# Editing a minibinder against ribose-phosphate pyrophosphokinase 1

The target is ribose-phosphate pyrophosphokinase 1 (prs1) from *Archaeoglobus fulgidus*.

Target sequence: MVILVGGTNGLMALKVAKISGLPLCYSHVDRYPDGEKYFRFASNIDGEDVVIFNSMHPNPDEIIFETLLIAETAYSNGARSVTCVFPYFAYARSLDTVKGEALPIKTVVKVLKAAGVKKIITVDFHLQENVFGVEHVDLTGMEKLAEYCLEEFSDSFTVLAPDEKAAFWAEKFAAKANCDVVALRKIRIDAENVIIDDLRTGVEGDVVIVDDIVSTGGTVCQAARIAKRAGARRVFVACTHAILARDAMMRILESGIEDIVSTDTILSPVSHVSVADVIASALS

Starting binder sequence: SPEDKIEELAQLIEKLVDRIEKLASKGDPRELLKEIYELAEAIWRLLEEALKLGNPDIAEEVIQLAEAILDLLEEIYNLARQGSPEKLRDKIKRLAELIQTLKDKLEQLS

Backbone model:
């Protein structure tokens, strides 16, 4: 088994290789003058099981195509199998569509299978089910995030799920942190309007808001305001994937959130928690 | 080409460091944190482009420098939140040194 360096998540590949002791293989990645991708293995991979690392952010379409190109090239050069590690897997927003709407996860899965990908490894995959039709291992960063929050944020806190869907992630986090979980609920005022219900009881002390993804920050900022009204001393955020779209960092900092941490599935100034050891264990 | 993108990103990083130094002494803390975020993204793109060259010696250098750069970015982020302009400026100078070291290594090995 060899780990390819040269995908869009090469730093994760290097960390995983260091921890696992697995050998590296190298590639040259470039573009022709017209913008077409160029790829070539710079190592002999004949007879090897090749592991590709490609977190699908910020350019998911380019990264998906690069993955297909690498997988095909690996098999053409005698690779025995291709495993893809997608620390962040894009296009996993929902399985529900309205009339005429694309379901891009279906397309992505189809082309990955067609390229001969044998196994897919993800971290905190948003859909929480196997949609791939190949071997899928979904790992979690929630235990590592919980350890970080206990050490760096507060030695005692309540875990707050900002909505019902986030409760799944919050429970995993809270199990490691040995603390209580409170989940916020949405109240439907009418067919088109929803508000988040206030906490029924007060909250004292520190609170950590937990979710898998923080994108624009709107949900965590609203949850932070509710926690403060209920009596929270300090409010923190922990998430696996910090997308932080548009002006999210400024919105979060202005909302009274004390700090935010994420894993390194997406690199950012807040990606202080590495999941490389969790991934390395899954490759052994 | 990865080489062209590396040069482009290195120039962007130099400009971002200069802006952050100015903001650290007189700027709006919100704008300072925004620029630090852009700097972190540019640095990761530079490191990823360097790894695309397919050179094992570059990969080894990237491992050593990437850990130091990422740790320093975390310190800079925390100092910017705290509003500690003198300590922040010292850390930004250290970051600029590490980035120049990476650039010099990439040129030497290319």
């Amino acid at each position: 088994m060899v780990i390819l360096v040269g995908g869009t998540n090469g730093l994760m590949a290097l960390k995983v290789a260091k921890i696992s002791g697995l050998p590296l293989c190298y590639s040259h990645v470039d573009r022709y003058p017209d913008g077409e991708k160029y790829f070539r293995f710079a190592s002999n991979i004949d007879g090897e099981d090749v592991v590709i690392f490609n977190s699908m952010h910020p350019n998911p379409d380019e990264i998906i195509f690069e993955t297909l190109l690498i997988a095909e090239t690996a098999y053409s050069n005698g690779a025995r199998s291709v495993t893809c590690v997608f620390p962040y897997f894009a296009y996993a927003r929902s399985l529900d569509t309205v009339k005429g709407e694309a379901l891009p996860i279906k397309t992505v899965v189809k082309v990955l299978k067609a390229a001969g990908v044998k196994k897919i490894i993800t971290v905190d995959f948003h859909l929480q089910e196997n949609v791939f039709g190949v071997e899928h291992v979904d790992l979690t960063g929630m235990e590592k995030l919980a350890e970080y929050c206990l050490e760096e944020f507060s030695d005692s806190f309540t875990v707050l799920a900002p909505d019902e869907k986030a409760a799944f992630w919050a429970e995993k986090f809270a199990a490691k942190a040995n603390c209580d979980v409170v989940a916020l609920r949405k109240i439907r005022i009418d067919a088109e309007n929803v508000i988040i219900d206030d906490l029924r009881t007060g909250v004292e002390g520190d609170v950590v808001i937990v979710d898998d993804i923080v994108s624009t920050g709107g949900t965590v900022c609203q949850a932070a305001r509710i926690a403060k009204r209920a009596g929270a001393r300090r409010v923190f955020v922990a998430c696996t994937h910090a997308i932080l779209a548009r002006d999210a960092m400024m919105r979060i900092l202005e909302s009274g959130i004390e700090d935010i941490v994420s894993t390194d599935t997406i690199l950012s100034p807040v990606s202080h928690v590495s999941v490389a050891d969790v991934i390395a264990s899954a490759l052994s | 080409s990865p080489e062209d993108k590396i040069e482009e990103l290195a120039q962007l990083i130099e400009k971002l460091v200069d802006r952050i130094e100015k903001l650290a002494s007189k700027g709006d803390p919100r704008e300072l944190l925004k620029e630090i975020y852009e700097l972190a993204e540019a640095i990761w793109r530079l490191l990823e482009e360097a790894l695309k060259l397919g050179n094992p010696d570059i990969a080894e250098e990237v491992i050593q420098l990437a850990e130091a750069i990422l740790d320093l970015l975390e310190e800079i982020y925390n100092l910017a939140r705290q509003g500690s302009p003198e300590k922040l400026r010292d850390k930004i100078k250290r970051l600029a040194e590490l980035i120049q070291t990476l650039k010099d290594k990439l040129e030497q090995l290319s």

Every structure and every change in binding described here is computed, not measured.

## Round 1

Does E41Y strengthen binding to the target?

Prediction: Yes, it strengthens binding. Glu41, in the binder's second helix, has no stable contact, whereas tyrosine rests against target Ser268 and Pro269. Its ring probably covers this uncharged stretch of loop better than a carboxylate can. This design becomes the reference, the best so far, on which further edits are made.

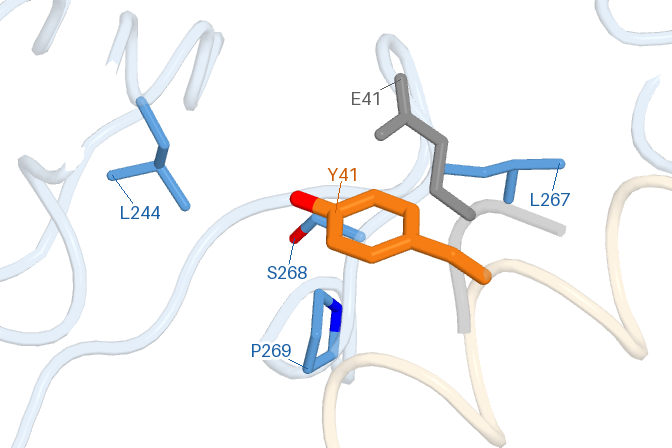
E41Y, with the old side chain in gray, the new one in orange, and target Leu244, Leu267, Ser268 and Pro269 in blue. These views use one predicted model apiece and draw its polar contacts as dashes; some don't hold up in repeat predictions, and the text doesn't count them.

## Round 2

Would Y41E+L47F+A80L improve, impair or maintain binding?

Prediction: It likely impairs binding. Binder position 41 loses its loop contacts, position 47 lets go of target Leu11, and position 80, in the third helix, engages nothing before or after. Binder Glu67 also loses its salt bridge to target Lys18. Given round 1, removing the tyrosine is a plausible cause. The reference stays.

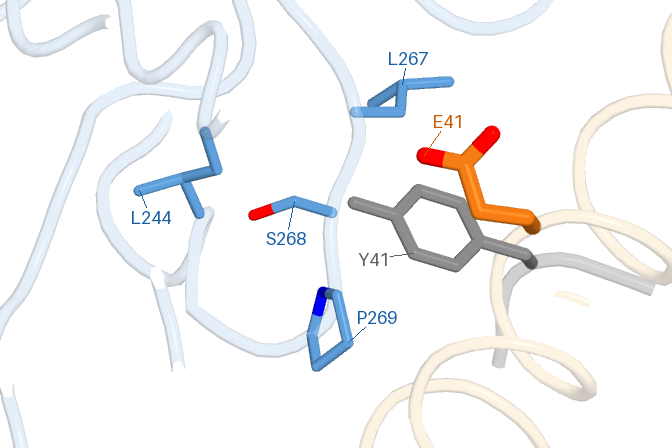
Y41E beside target Leu244, Leu267, Ser268 and Pro269.

## Round 3

Is the L47F variant worth synthesizing if my goal is tighter binding?

Prediction: Yes, likely worth it, though the gain is slight. Both side chains meet target Leu11 from the second helix, and the broader phenylalanine may cover that hydrophobic residue better. The gain comes despite losing the salt bridge to target Lys18 and a hydrogen bond to target His28. L47F joins the reference.

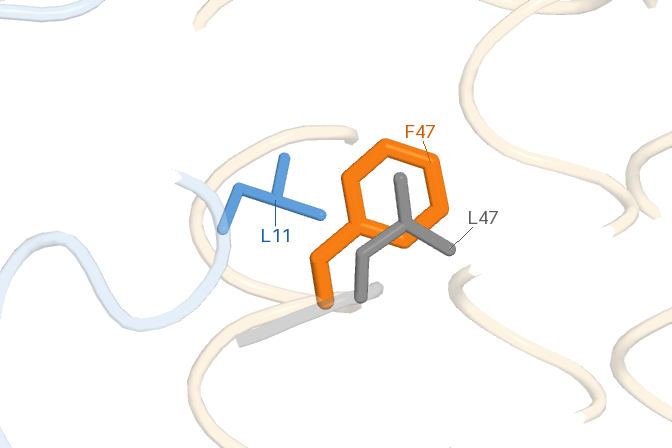
L47F beside target Leu11.

## Round 4

Does K34E+Y41E strengthen binding?

Prediction: No, binding gets much weaker. In the reference, binder Lys34 and Tyr41 only graze target Met250 and Leu267, respectively. The variant cannot be placed reliably on the target, so contacts cannot explain the drop. Extra negative charge on the second helix may be unwelcome near target Asp247. Neither edit is kept.

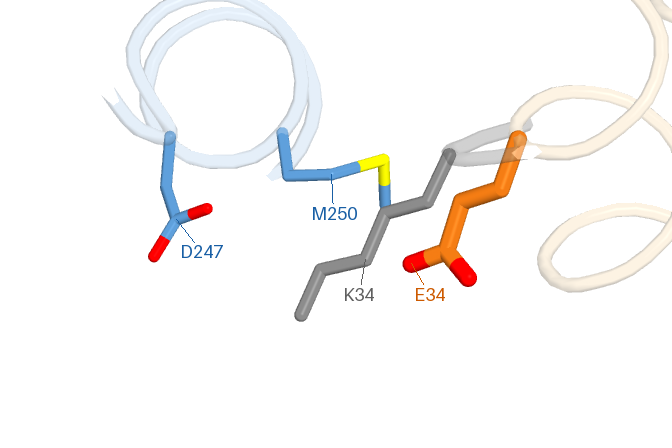
K34E with target Asp247 and Met250.

## Round 5

Would F47L+G54F improve, impair or maintain binding?

Prediction: It likely impairs binding severely. Binder Gly54, in a loop, forms a backbone-to-backbone hydrogen bond with target Ser27, while phenylalanine there merely brushes target Tyr26. The backbone bond between binder Lys52 and target Val29 also disappears.

Leu47 still reaches target Leu11, and that exchange matters little in round 3, so G54F is the likelier cause. Glycine may permit a turn that a bulky residue disfavors. The reference stands.

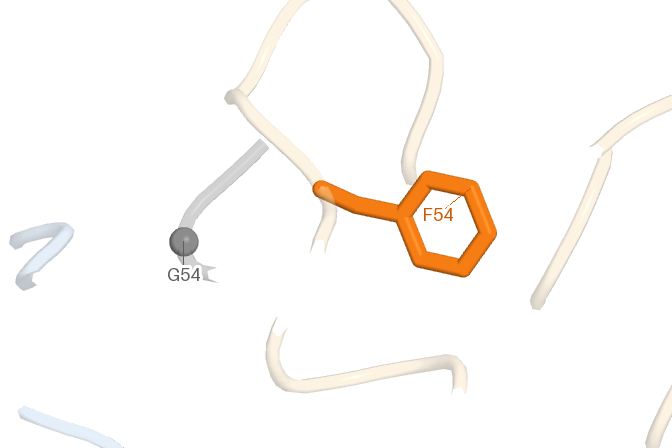
G54F, with the old binder laid onto the new pose and no target residue near enough to draw.

## Round 6

Is Y41W worth synthesizing for tighter binding?

Prediction: No, it probably binds slightly worse. Binder Tyr41 lightly touches target Leu267, while tryptophan reaches target His57 and Ile266. Further contacts appear elsewhere, so the contacts do not explain the small loss. The reference keeps tyrosine.

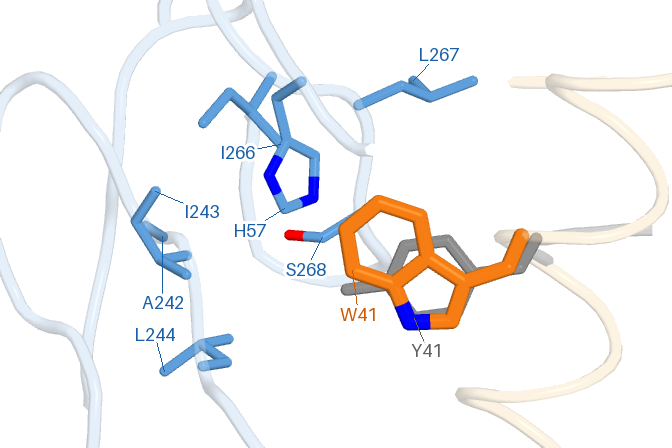
Y41W among target residues including His57, Ile266 and Leu267.

## Round 7

Does Y41E+L51F strengthen binding?

Prediction: No, binding gets far weaker. Leu51, late in the binder's second helix, nestles among target Val5, Gly10 and Leu14. Phenylalanine retains only Leu14, suggesting that a flat, rigid ring fits this spot poorly. Position 41 also loses its light touch on target Leu267, so both edits may contribute. Both are dropped.

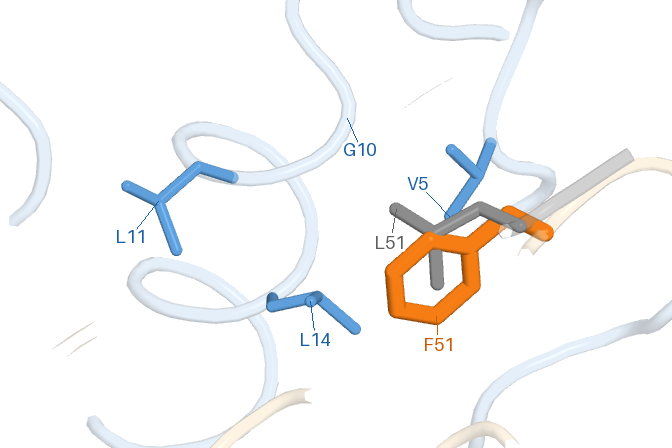
L51F with target Val5, Gly10, Leu11 and Leu14.

## Round 8

Would Y37F improve, impair or maintain binding?

Prediction: It likely maintains binding. Either ring at this second-helix position lies against target Met249 and Pro269, which suggests that the hydroxyl adds little on this nonpolar surface. The reference retains Tyr37.

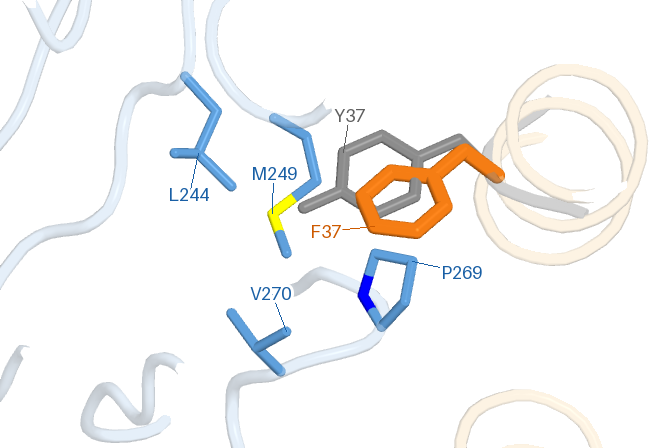
Y37F with target Leu244, Met249, Pro269 and Val270.

## Round 9

Is W44F worth synthesizing if I want tighter binding?

Prediction: Yes, likely worth it. Trp44, in the binder's second helix, contacts target Leu11, Leu267 and Ser268, and phenylalanine keeps only the last two. The contacts alone do not account for the gain, though a smaller ring may sit more comfortably against the loop. W44F joins E41Y and L47F in the reference.

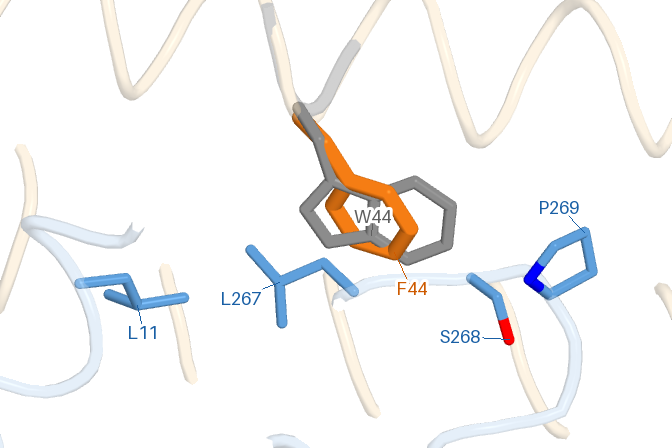
W44F with target Leu11, Leu267, Ser268 and Pro269.

## Round 10

Does Y41E+F44W+N78R strengthen binding?

Prediction: No, binding stays about the same. Binder position 41 loses its hold on target Ser268 and Pro269, while position 44 keeps its partners. In the third helix, Asn78 hardly reaches target Asp259, but the longer, positive arginine forms a salt bridge with it and a hydrogen bond with target Tyr148. That may offset undoing two helpful edits, although N78R is not tested alone. The reference is unchanged.

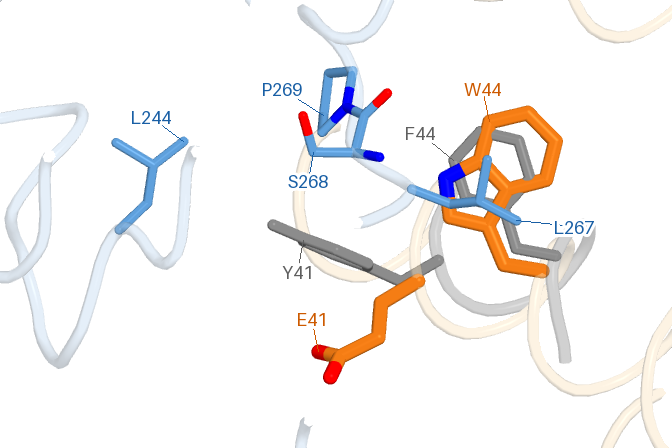
F44W and Y41E with target Leu244, Leu267, Ser268 and Pro269.

## Round 11

Would Y41E+F44W+E60Y improve, impair or maintain binding?

Prediction: It likely impairs binding. Binder Trp44 lies along target Leu267, Ser268 and Pro269, but Glu41 loses touch with that loop. Position 60, in the third helix, makes no lasting contact as glutamate or tyrosine, so it apparently offers nothing to balance the two reversions. The reference stays.

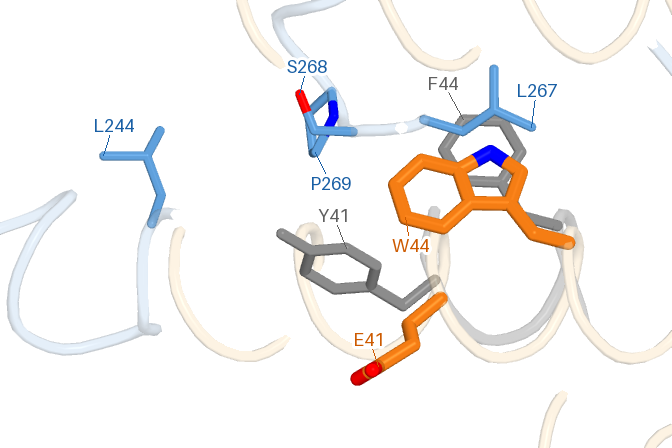
F44W and Y41E beside target Leu244 and Leu267 through Pro269.

## Round 12

Is Y41E+F44W+A66S worth synthesizing for tighter binding?

Prediction: No, it probably binds worse. Binder Glu41 again has no partner, and Trp44 keeps only target Leu267. Ser66, in the third helix, meets target Leu11 more fully than alanine does, but a polar hydroxyl beside a leucine probably earns too little to repay the reversions. None of these edits is kept.

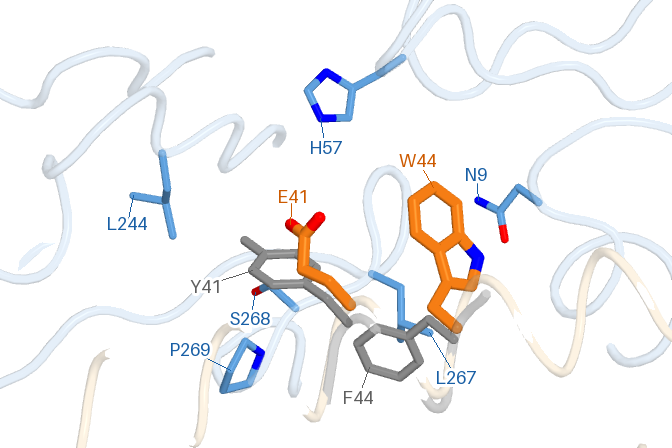
F44W and Y41E among target residues including Asn9, His57, Leu267 and Pro269.

## Round 13

Does Y41L+F44W strengthen binding?

Prediction: No, binding gets weaker. Binder Leu41 only skims target Leu267, giving up tyrosine's contacts with Ser268 and Pro269. Trp44 touches target Leu11 and Leu267, while binder Phe47 loses Leu11. Since F44W undoes an earlier gain, leucine's share of the loss is uncertain. The reference holds.

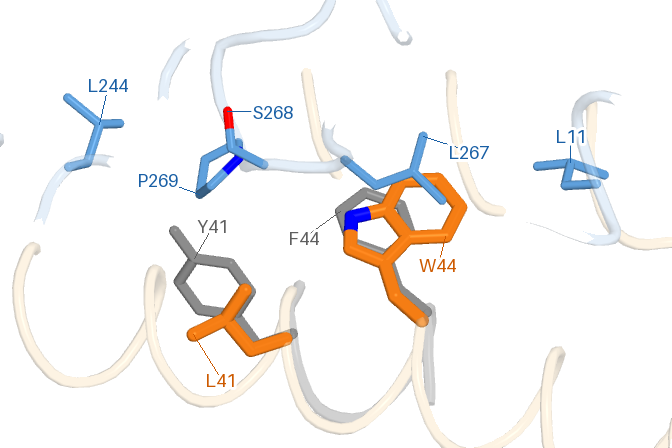
F44W and Y41L with target Leu11, Leu244, Leu267, Ser268 and Pro269.

## Round 14

Would Y41M+F44W improve, impair or maintain binding?

Prediction: It likely maintains binding. Binder Met41 replaces tyrosine's firmer packing with light touches on target Leu267, Ser268 and Pro269. Trp44 keeps target Leu267, and binder Leu70 gains target Leu11. Only position 41 differs from round 13, so methionine appears to suit it better than leucine, perhaps because its flexible chain can follow the loop. The reference is retained.

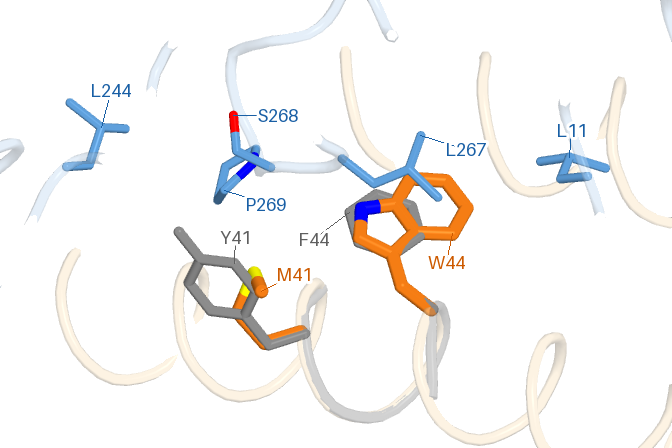
F44W and Y41M with target Leu11, Leu244, Leu267, Ser268 and Pro269.

## Which design is best overall?

The best design carries E41Y+W44F+L47F and is predicted to bind far better than the start, with a confidently modelled interface.

Final sequence: SPEDKIEELAQLIEKLVDRIEKLASKGDPRELLKEIYELAYAIFRLFEEALKLGNPDIAEEVIQLAEAILDLLEEIYNLARQGSPEKLRDKIKRLAELIQTLKDKLEQLS

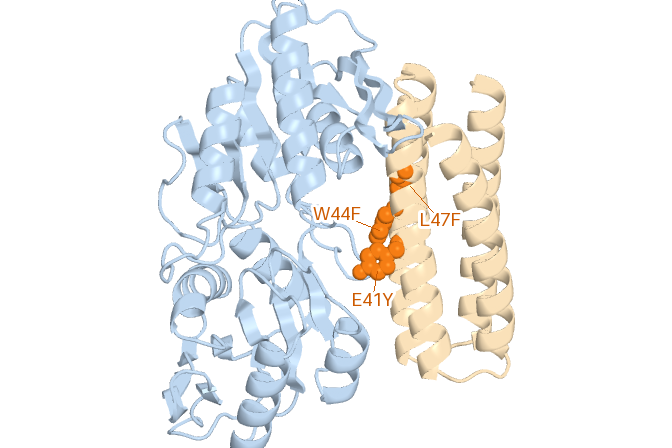
The final complex, with the target in pale blue, the binder in pale orange and the side chains that differ from the start as orange spheres.

## What does this target want from a binder?

The predictions favor a largely hydrophobic face on the binder's second helix. Against the target's Leu267 to Pro269 loop, that means tyrosine or phenylalanine at 37, tyrosine or possibly methionine at 41, and phenylalanine over tryptophan at 44. Against the target helix bearing Leu11 and Leu14, they slightly favor phenylalanine at 47 and appear to favor leucine at 51.

Polar contacts flank this face. Binder Lys52 and Gly54 pair with the backbone of target Val29 and Ser27. Binder Arg30 and Arg81, neither of them edited, form salt bridges with target Glu254 and Asp259, and arginine at 78 deserves a separate test.

The predictions disfavor glutamate at 41 and, mildly, tryptophan there. Combined edits suggest, less certainly, avoiding added negative charge at 34 and bulky rings at 51 and 54. They show no sign of benefit from enlarging positions 60 and 80, which do not engage the target.